# A minibinder against a lipoyl-binding domain-containing protein

The target was a lipoyl-binding domain-containing protein from Eubacteriales.

Target sequence: MVKIFKLPKMGSTMKEGTVGKYLVAVGDKVSEGDFLYEVETDKITNQVESDMKGYVRKLLVEEGTLVACQTPVLILSEDENEDIATYL

Starting binder sequence: QQRQQRLAALADAIIAAFYEFAQQRPGDEDAIQDRYFELIDYAADHGADVQYVRRRLRAIIRAYRRRRRQQ

Predicted structure:
Amino acid sequence: MVKIFKLPKMGSTMKEGTVGKYLVAVGDKVSEGDFLYEVETDKITNQVESDMKGYVRKLLVEEGTLVACQTPVLILSEDENEDIATYL
Amino acid sequence: QQRQQRLAALADAIIAAFYEFAQQRPGDEDAIQDRYFELIDYAADHGADVQYVRRRLRAIIRAYRRRRRQQ
């Protein structure tokens, strides 16, 4: 199973946010509840948690980049060898 | 002191609203995460205790995940 983590939607009027620091690296194994990356707004920094166990396969957005809500940020897969080409 | 009471009530209202939201959307992890971020931002914007609200909302998410796994 492949999961694409995105910049979360943070309210009806907010359309973008900044990908802060990644808290994991490509190849890392994570568990449900582990922090993956920071999201920064003008008010606060918060963290996106994994909702599954798996392997970090790709980081799609450079740290410090302002992106739209729903922009893909990180690809996780349960199988470390799963083909993810169709998600790129 | 009255401001502190109002902010505590706001925090409790946010927590209750999130609990109801999560109950209505079994299996919709993306919607639950989006609402979580929205309500944390709302708490910050209105001066509620963000760390307290964050802790309580995360506890709701973890309980939701445990119940989902039992089904």

All structures and outcomes described here were predicted computationally, not measured in experiments.

## Helix 2 opposite target Met10, and the flanking helices

Round 1 introduced D41G into binder helix 2, and predicted affinity was much higher. The starting design could not be placed on the target with confidence, whereas the mutant took up a position with Gly41 just grazing target Met10, Gly11 and Ile44. Glycine offers very little contact of its own, so the gain probably came from removing a carboxylate that would be costly to bury beside these nonpolar residues. The mutation was carried forward.

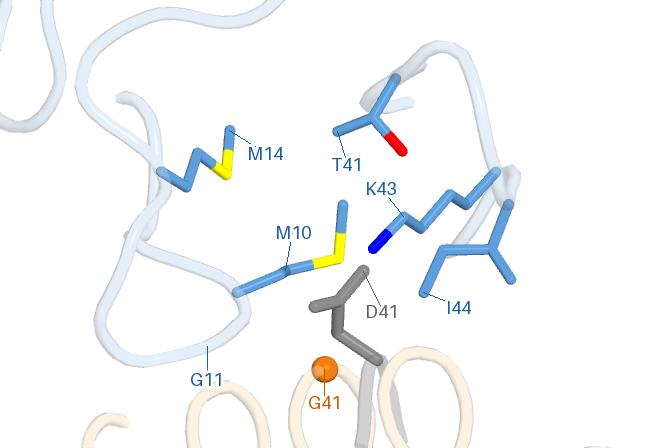
D41G near target Met10, Gly11, Lys43 and Ile44, with the old side chain in gray, the new residue in orange and target residues in blue. Throughout, dashed lines are the polar contacts of just the one model drawn; the discussion ignores those that don't recur across predictions.

In round 2, Q4E in helix 1 left predicted affinity essentially unchanged. Neither glutamine nor glutamate made a lasting contact with the target, which was consistent with a position outside the interface where an added charge mattered little. Gln4 was retained.

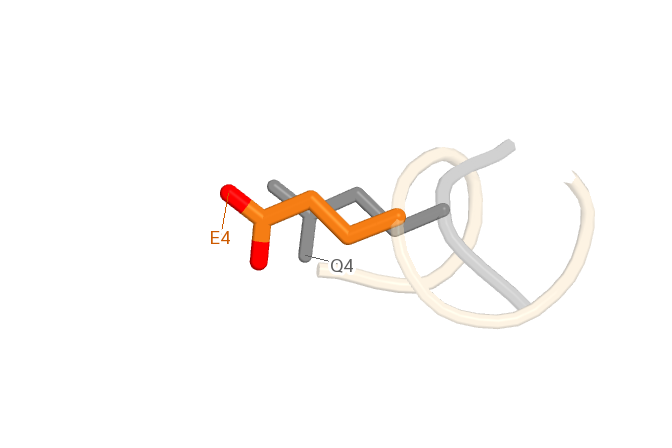
Q4E in the binder, with no target residue near enough to be shown.

Round 3 tested G41M, which was predicted to be tolerated, with no clear gain. The methionine rested against target Met10, Thr41, Lys43 and Ile44, and binder Asp34 gained a hydrogen bond to the backbone of target Lys9, although binder Ala44 lost contact with Ile44. The site thus had room for a long, uncharged side chain, suggesting that the original aspartate had been unfavorable for its charge more than its size. Gly41 stayed.

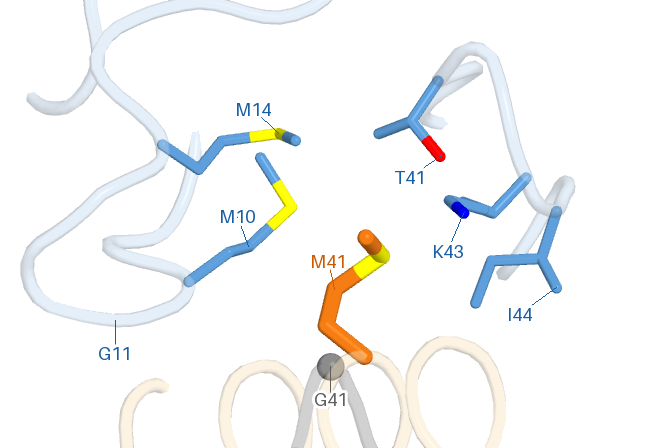
G41M beside target Met10, Thr41, Lys43 and Ile44.

With R68Y in helix 3, round 4 gave a much lower predicted affinity than the best design so far. Binder Arg68 had formed a salt bridge with target Glu32, while the neutral tyrosine found no stable partner. Binder Arg58 also traded its hydrogen bond to target Asn46 for a salt bridge with Glu49. The new contacts apparently did not make up for those lost, and the mutation was discarded.

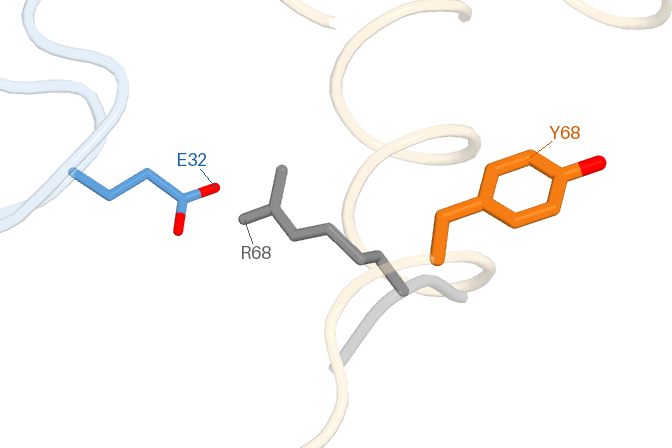
R68Y shown with target Glu32.

## Polar positions along helix 2

Y36E, in round 5, was predicted to be advantageous. Binder Tyr36 had hydrogen-bonded to target Asn46, which the glutamate only brushed, so the site itself did not account for the gain. Nearby, however, binder Gln33 now lay against target Val48 and hydrogen-bonded to the backbone of Glu49, and binder Phe37 reached target Val39. Removing the bulky ring may have let the helix settle more closely onto the target's strands. Glu36 joined Gly41 in the best design so far.

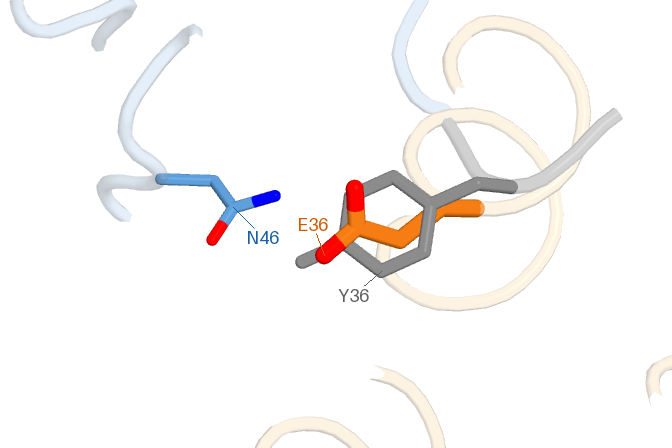
Y36E next to target Asn46.

Round 6 made the mutation D30W, and predicted affinity was lower. Binder Asp30 had formed a salt bridge with target Lys3 while sitting close to the like charge of target Asp51. Tryptophan made only glancing contact with either. The attraction to the lysine seems to have been worth more than relief from the repulsion, and Asp30 was kept.

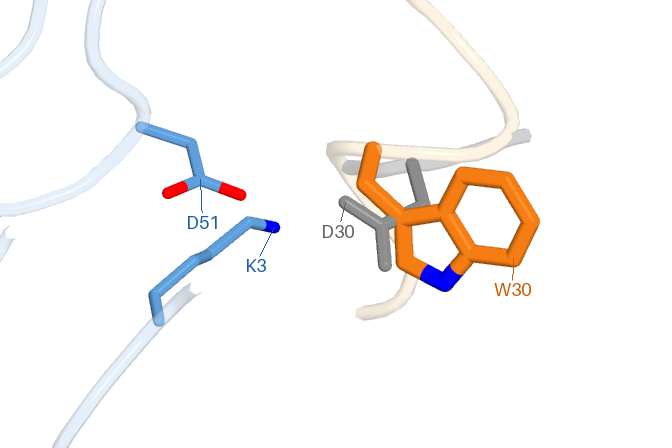
D30W with target Lys3 and Asp51.

In round 7, E38D was predicted to be damaging. Binder Glu38 had lightly touched the target loop at Lys9 and Gly11, and the aspartate, equally charged but one methylene shorter, did the same while also skimming Ser12. These contacts did not explain the decline. The mutation was not adopted.

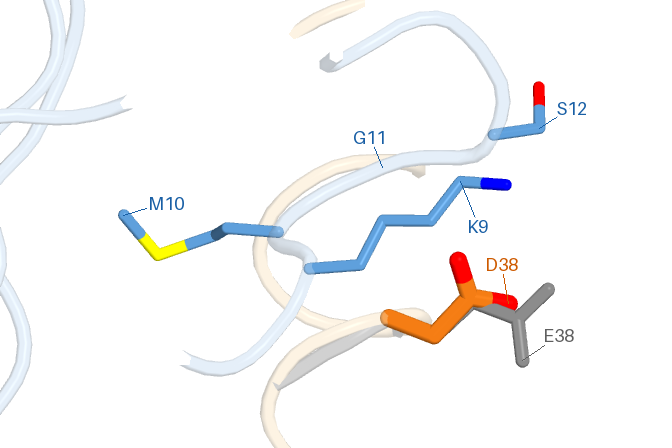
E38D alongside target Lys9, Met10, Gly11 and Ser12.

## Helices 2 and 3 across the target's strands

Round 8 placed R58N in helix 3, and predicted affinity fell sharply. Binder Arg58 had lain against target Phe35 and hydrogen-bonded to Asn46 and Gln47; with asparagine there, no reliable binding arrangement emerged. Asparagine can also donate hydrogen bonds, but it was probably too short to cover the aromatic ring and reach the polar side chains. Arg58 was retained.

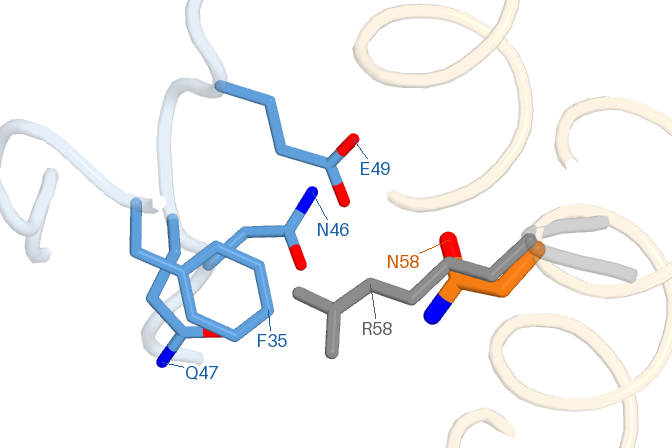
R58N facing target Phe35, Asn46, Gln47 and Glu49.

Round 9 combined R54A with R58D, a pair predicted to be severely damaging. In the best design so far, binder Arg54 hydrogen-bonded to the backbone of target Thr45 and to Asn46, adjoining the contacts of Arg58. The double mutant could not be positioned with confidence. It lacked both long donors and may have brought a carboxylate near target Glu49, but the share of each mutation could not be separated. Neither was kept.

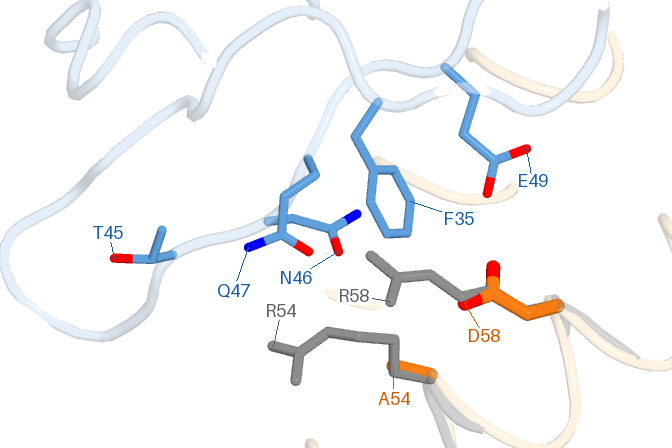
R54A and R58D, with the variant laid onto the earlier design's pose, near target Phe35, Thr45, Asn46, Gln47 and Glu49.

F37L and R69K were introduced together in round 10, and predicted affinity was much lower. Binder Phe37 had nestled among target Pro8, Met10, Val39, Asn46, Gln47 and Val48, whereas leucine held on to Pro8 alone. Binder Arg54 and Arg58 also lost hydrogen bonds, to target Thr45 and Asn46 respectively. Because Lys69 preserved the salt bridge that Arg69 had made with target Glu32, poorer filling of the largely hydrophobic Phe37 site was the likelier cause, though neither mutation was tested alone. Both were dropped.

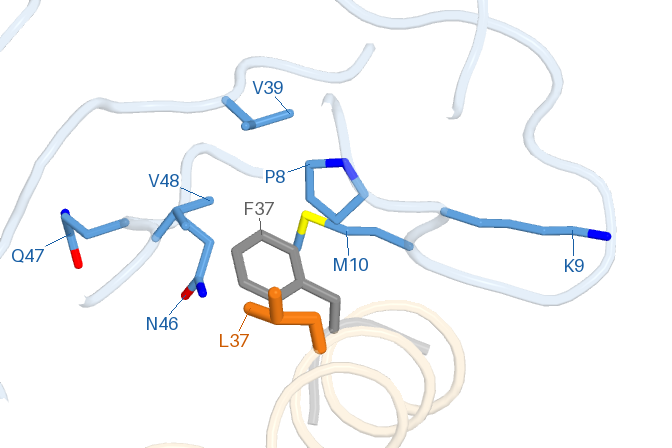
F37L among target Pro8, Met10, Val39, Asn46, Gln47 and Val48.

Round 11 paired R58W with R65H and gave a far lower predicted affinity. Binder Arg65 had formed salt bridges with target Glu32 and Glu49, while Arg58 engaged Phe35, Asn46 and Gln47. After the change, the binder's placement became uncertain. Tryptophan lacks arginine's flexibility and charge, and histidine is shorter and mostly neutral, so either mutation could have contributed. Both arginines remained.

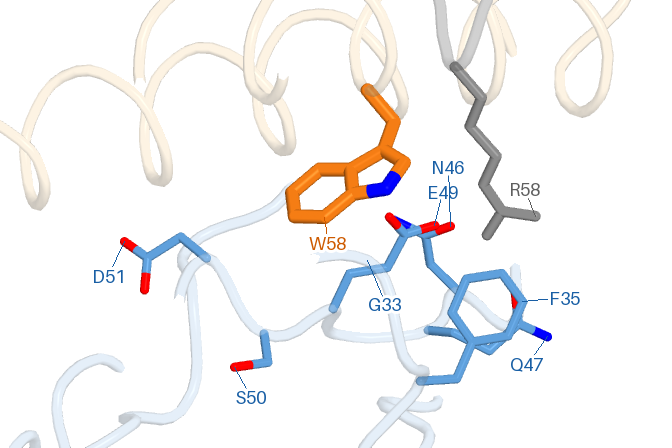
R58W in the vicinity of target Phe35, Asn46, Gln47 and Glu49.

R65P, tested alone in round 12, was predicted to be strongly damaging. Proline made no persistent contact, so the salt bridges to target Glu32 and Glu49 disappeared, as did the one between binder Arg68 and Glu32. Proline has no backbone amide hydrogen and tends to disrupt helices, so distortion of helix 3 may have compounded the loss of charge. The mutation was set aside.

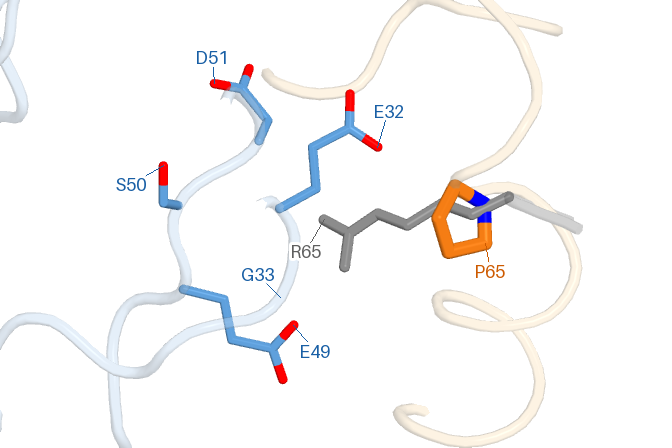
R65P near target Glu32, Gly33, Glu49, Ser50 and Asp51.

## The surface from target Ile44 to Asp51

Round 13 brought E29F and I40L into helix 2, and predicted affinity was higher. Binder Glu29 had rested on target Asp51, close to the like charge of Glu32; phenylalanine removed that repulsion and lay against Glu49 and Asp51. Binder Ile40 had only skimmed target Met10, Ile44 and Asn46, whereas leucine, which branches farther from the backbone, fitted against Ile44 and Asn46. Binder Asp34 and Glu36 gained hydrogen bonds to the target's Lys9 backbone and Asn46 respectively, while binder Ala44 and Val50 lost contact with Ile44. Charge relief and closer packing were both plausible contributors, and the mutations were carried forward together.

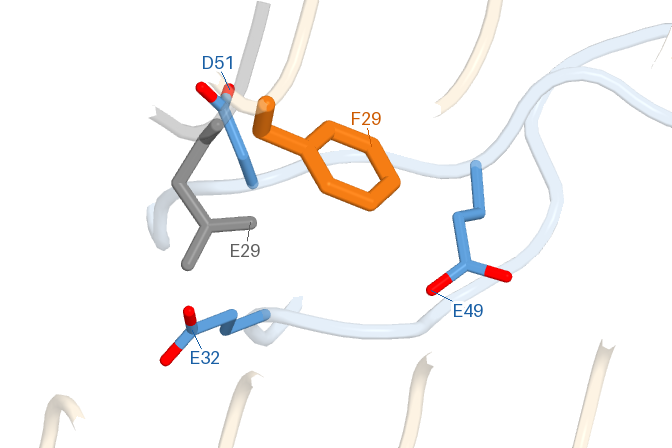
E29F beside target Glu32, Glu49 and Asp51.

In round 14, E36K with R66E lowered predicted affinity greatly relative to the new best design so far. Binder Lys36 formed a salt bridge with target Glu49 in place of the glutamate's hydrogen bond to Asn46, while position 66 had no consistent target contact before or after. Along helix 2, Asp34 lost its hydrogen bond to target Lys9, Phe37 parted from Val39, and Leu40 from Ile44. These changes pointed toward position 36 without isolating it, and the pair was rejected.

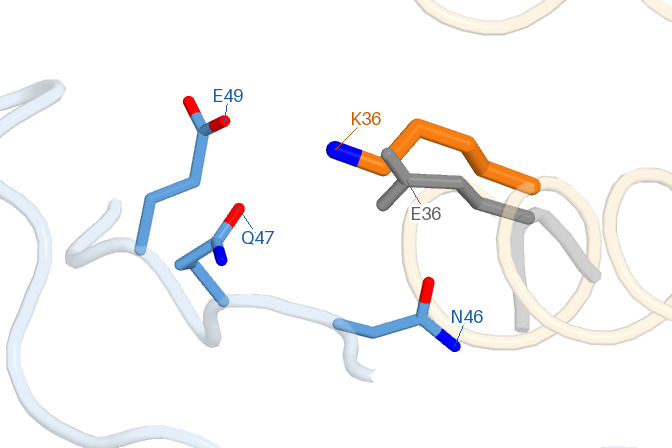
E36K with target Asn46, Gln47 and Glu49.

Round 15 examined E36K by itself, and it was predicted to be highly damaging. The salt bridge with target Glu49 formed again, and again binder Asp34 lost its hold on Lys9 and Phe37 its contact with Val39. R66E was therefore not needed for a large decline. Like the original tyrosine, lysine made a direct polar contact but may have kept helix 2 from seating well. Glu36 was kept.

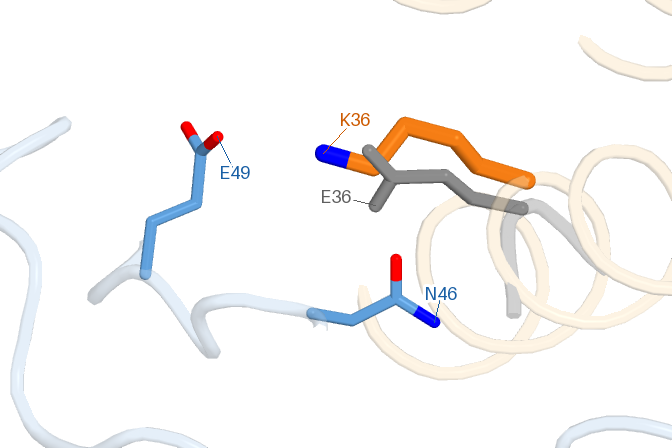
E36K shown with target Asn46 and Glu49.

For R54A alone, in round 16, predicted affinity was lower. Alanine could not replace the arginine's hydrogen bonds to the backbone of target Thr45 and to Asn46. Binder Ala44 and Val50 regained contact with target Ile44, but Asp34 lost Lys9 and Glu38 lost Met10, suggesting a shift of the binder. The decline was milder than in round 9, consistent with an added cost from R58D there, although the parent designs differed. Arg54 was retained.

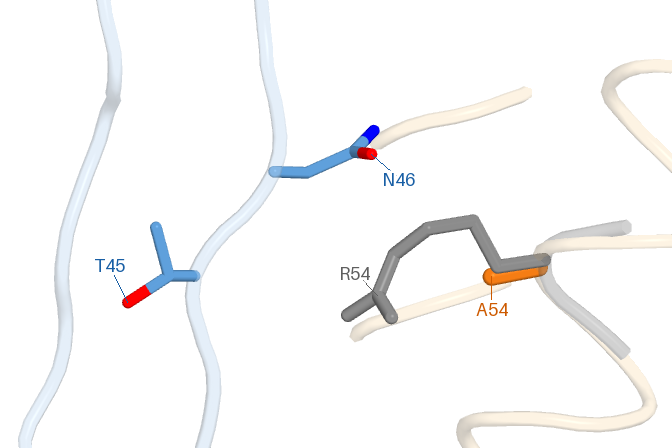
R54A opposite target Thr45 and Asn46.

## The interface as a whole

The best design overall came from round 13 and carried E29F, Y36E, I40L and D41G. Its predicted affinity was much higher than that of the starting design, and its interface was modelled with confidence.

Final binder sequence: QQRQQRLAALADAIIAAFYEFAQQRPGDFDAIQDREFELLGYAADHGADVQYVRRRLRAIIRAYRRRRRQQ

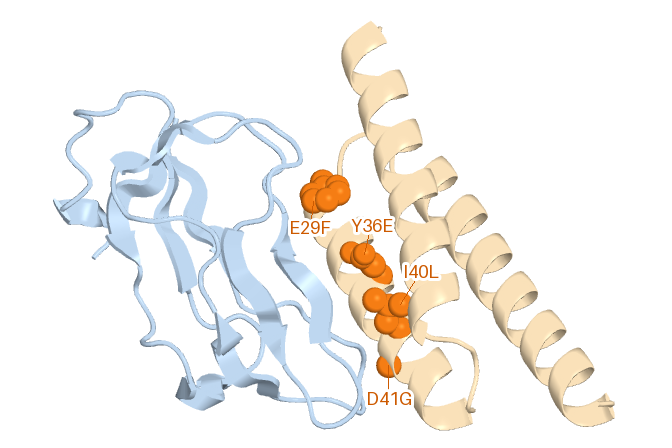
The final complex, with the target in pale blue, the binder in pale orange and the side chains that differ from the start as orange spheres.

The predictions favored a binder that combined nonpolar packing from helix 2 with arginine contacts from helix 3. On helix 2, the preferred designs had an aromatic ring at position 37, set among target Pro8, Met10, Val39 and Val48, and an uncharged residue at position 41, where glycine and methionine served about equally. Phe29 and Leu40 were favored as a pair. Acidic side chains suited particular binder sites: Asp30 beside target Lys3, Glu36 beside Asn46, and Glu38 against the loop containing Met10. Binder Gln33 and Asp34 hydrogen-bonded to the target backbone, and Ala44 and Asp45 met target Lys43, but these positions were never varied.

On helix 3, the predictions favored long hydrogen-bond donors at positions 54 and 58, facing the strand around target Asn46, and positive charge at positions 65, 68 and 69, facing target Glu32 and, for Arg65, Glu49. They argued against aspartate at position 41, lysine or tyrosine at 36, tryptophan at 30, shortening Glu38, proline at 65, and exchanging the interface arginines for neutral or acidic residues. A new salt bridge was not enough to raise predicted affinity when existing contacts were lost along with it.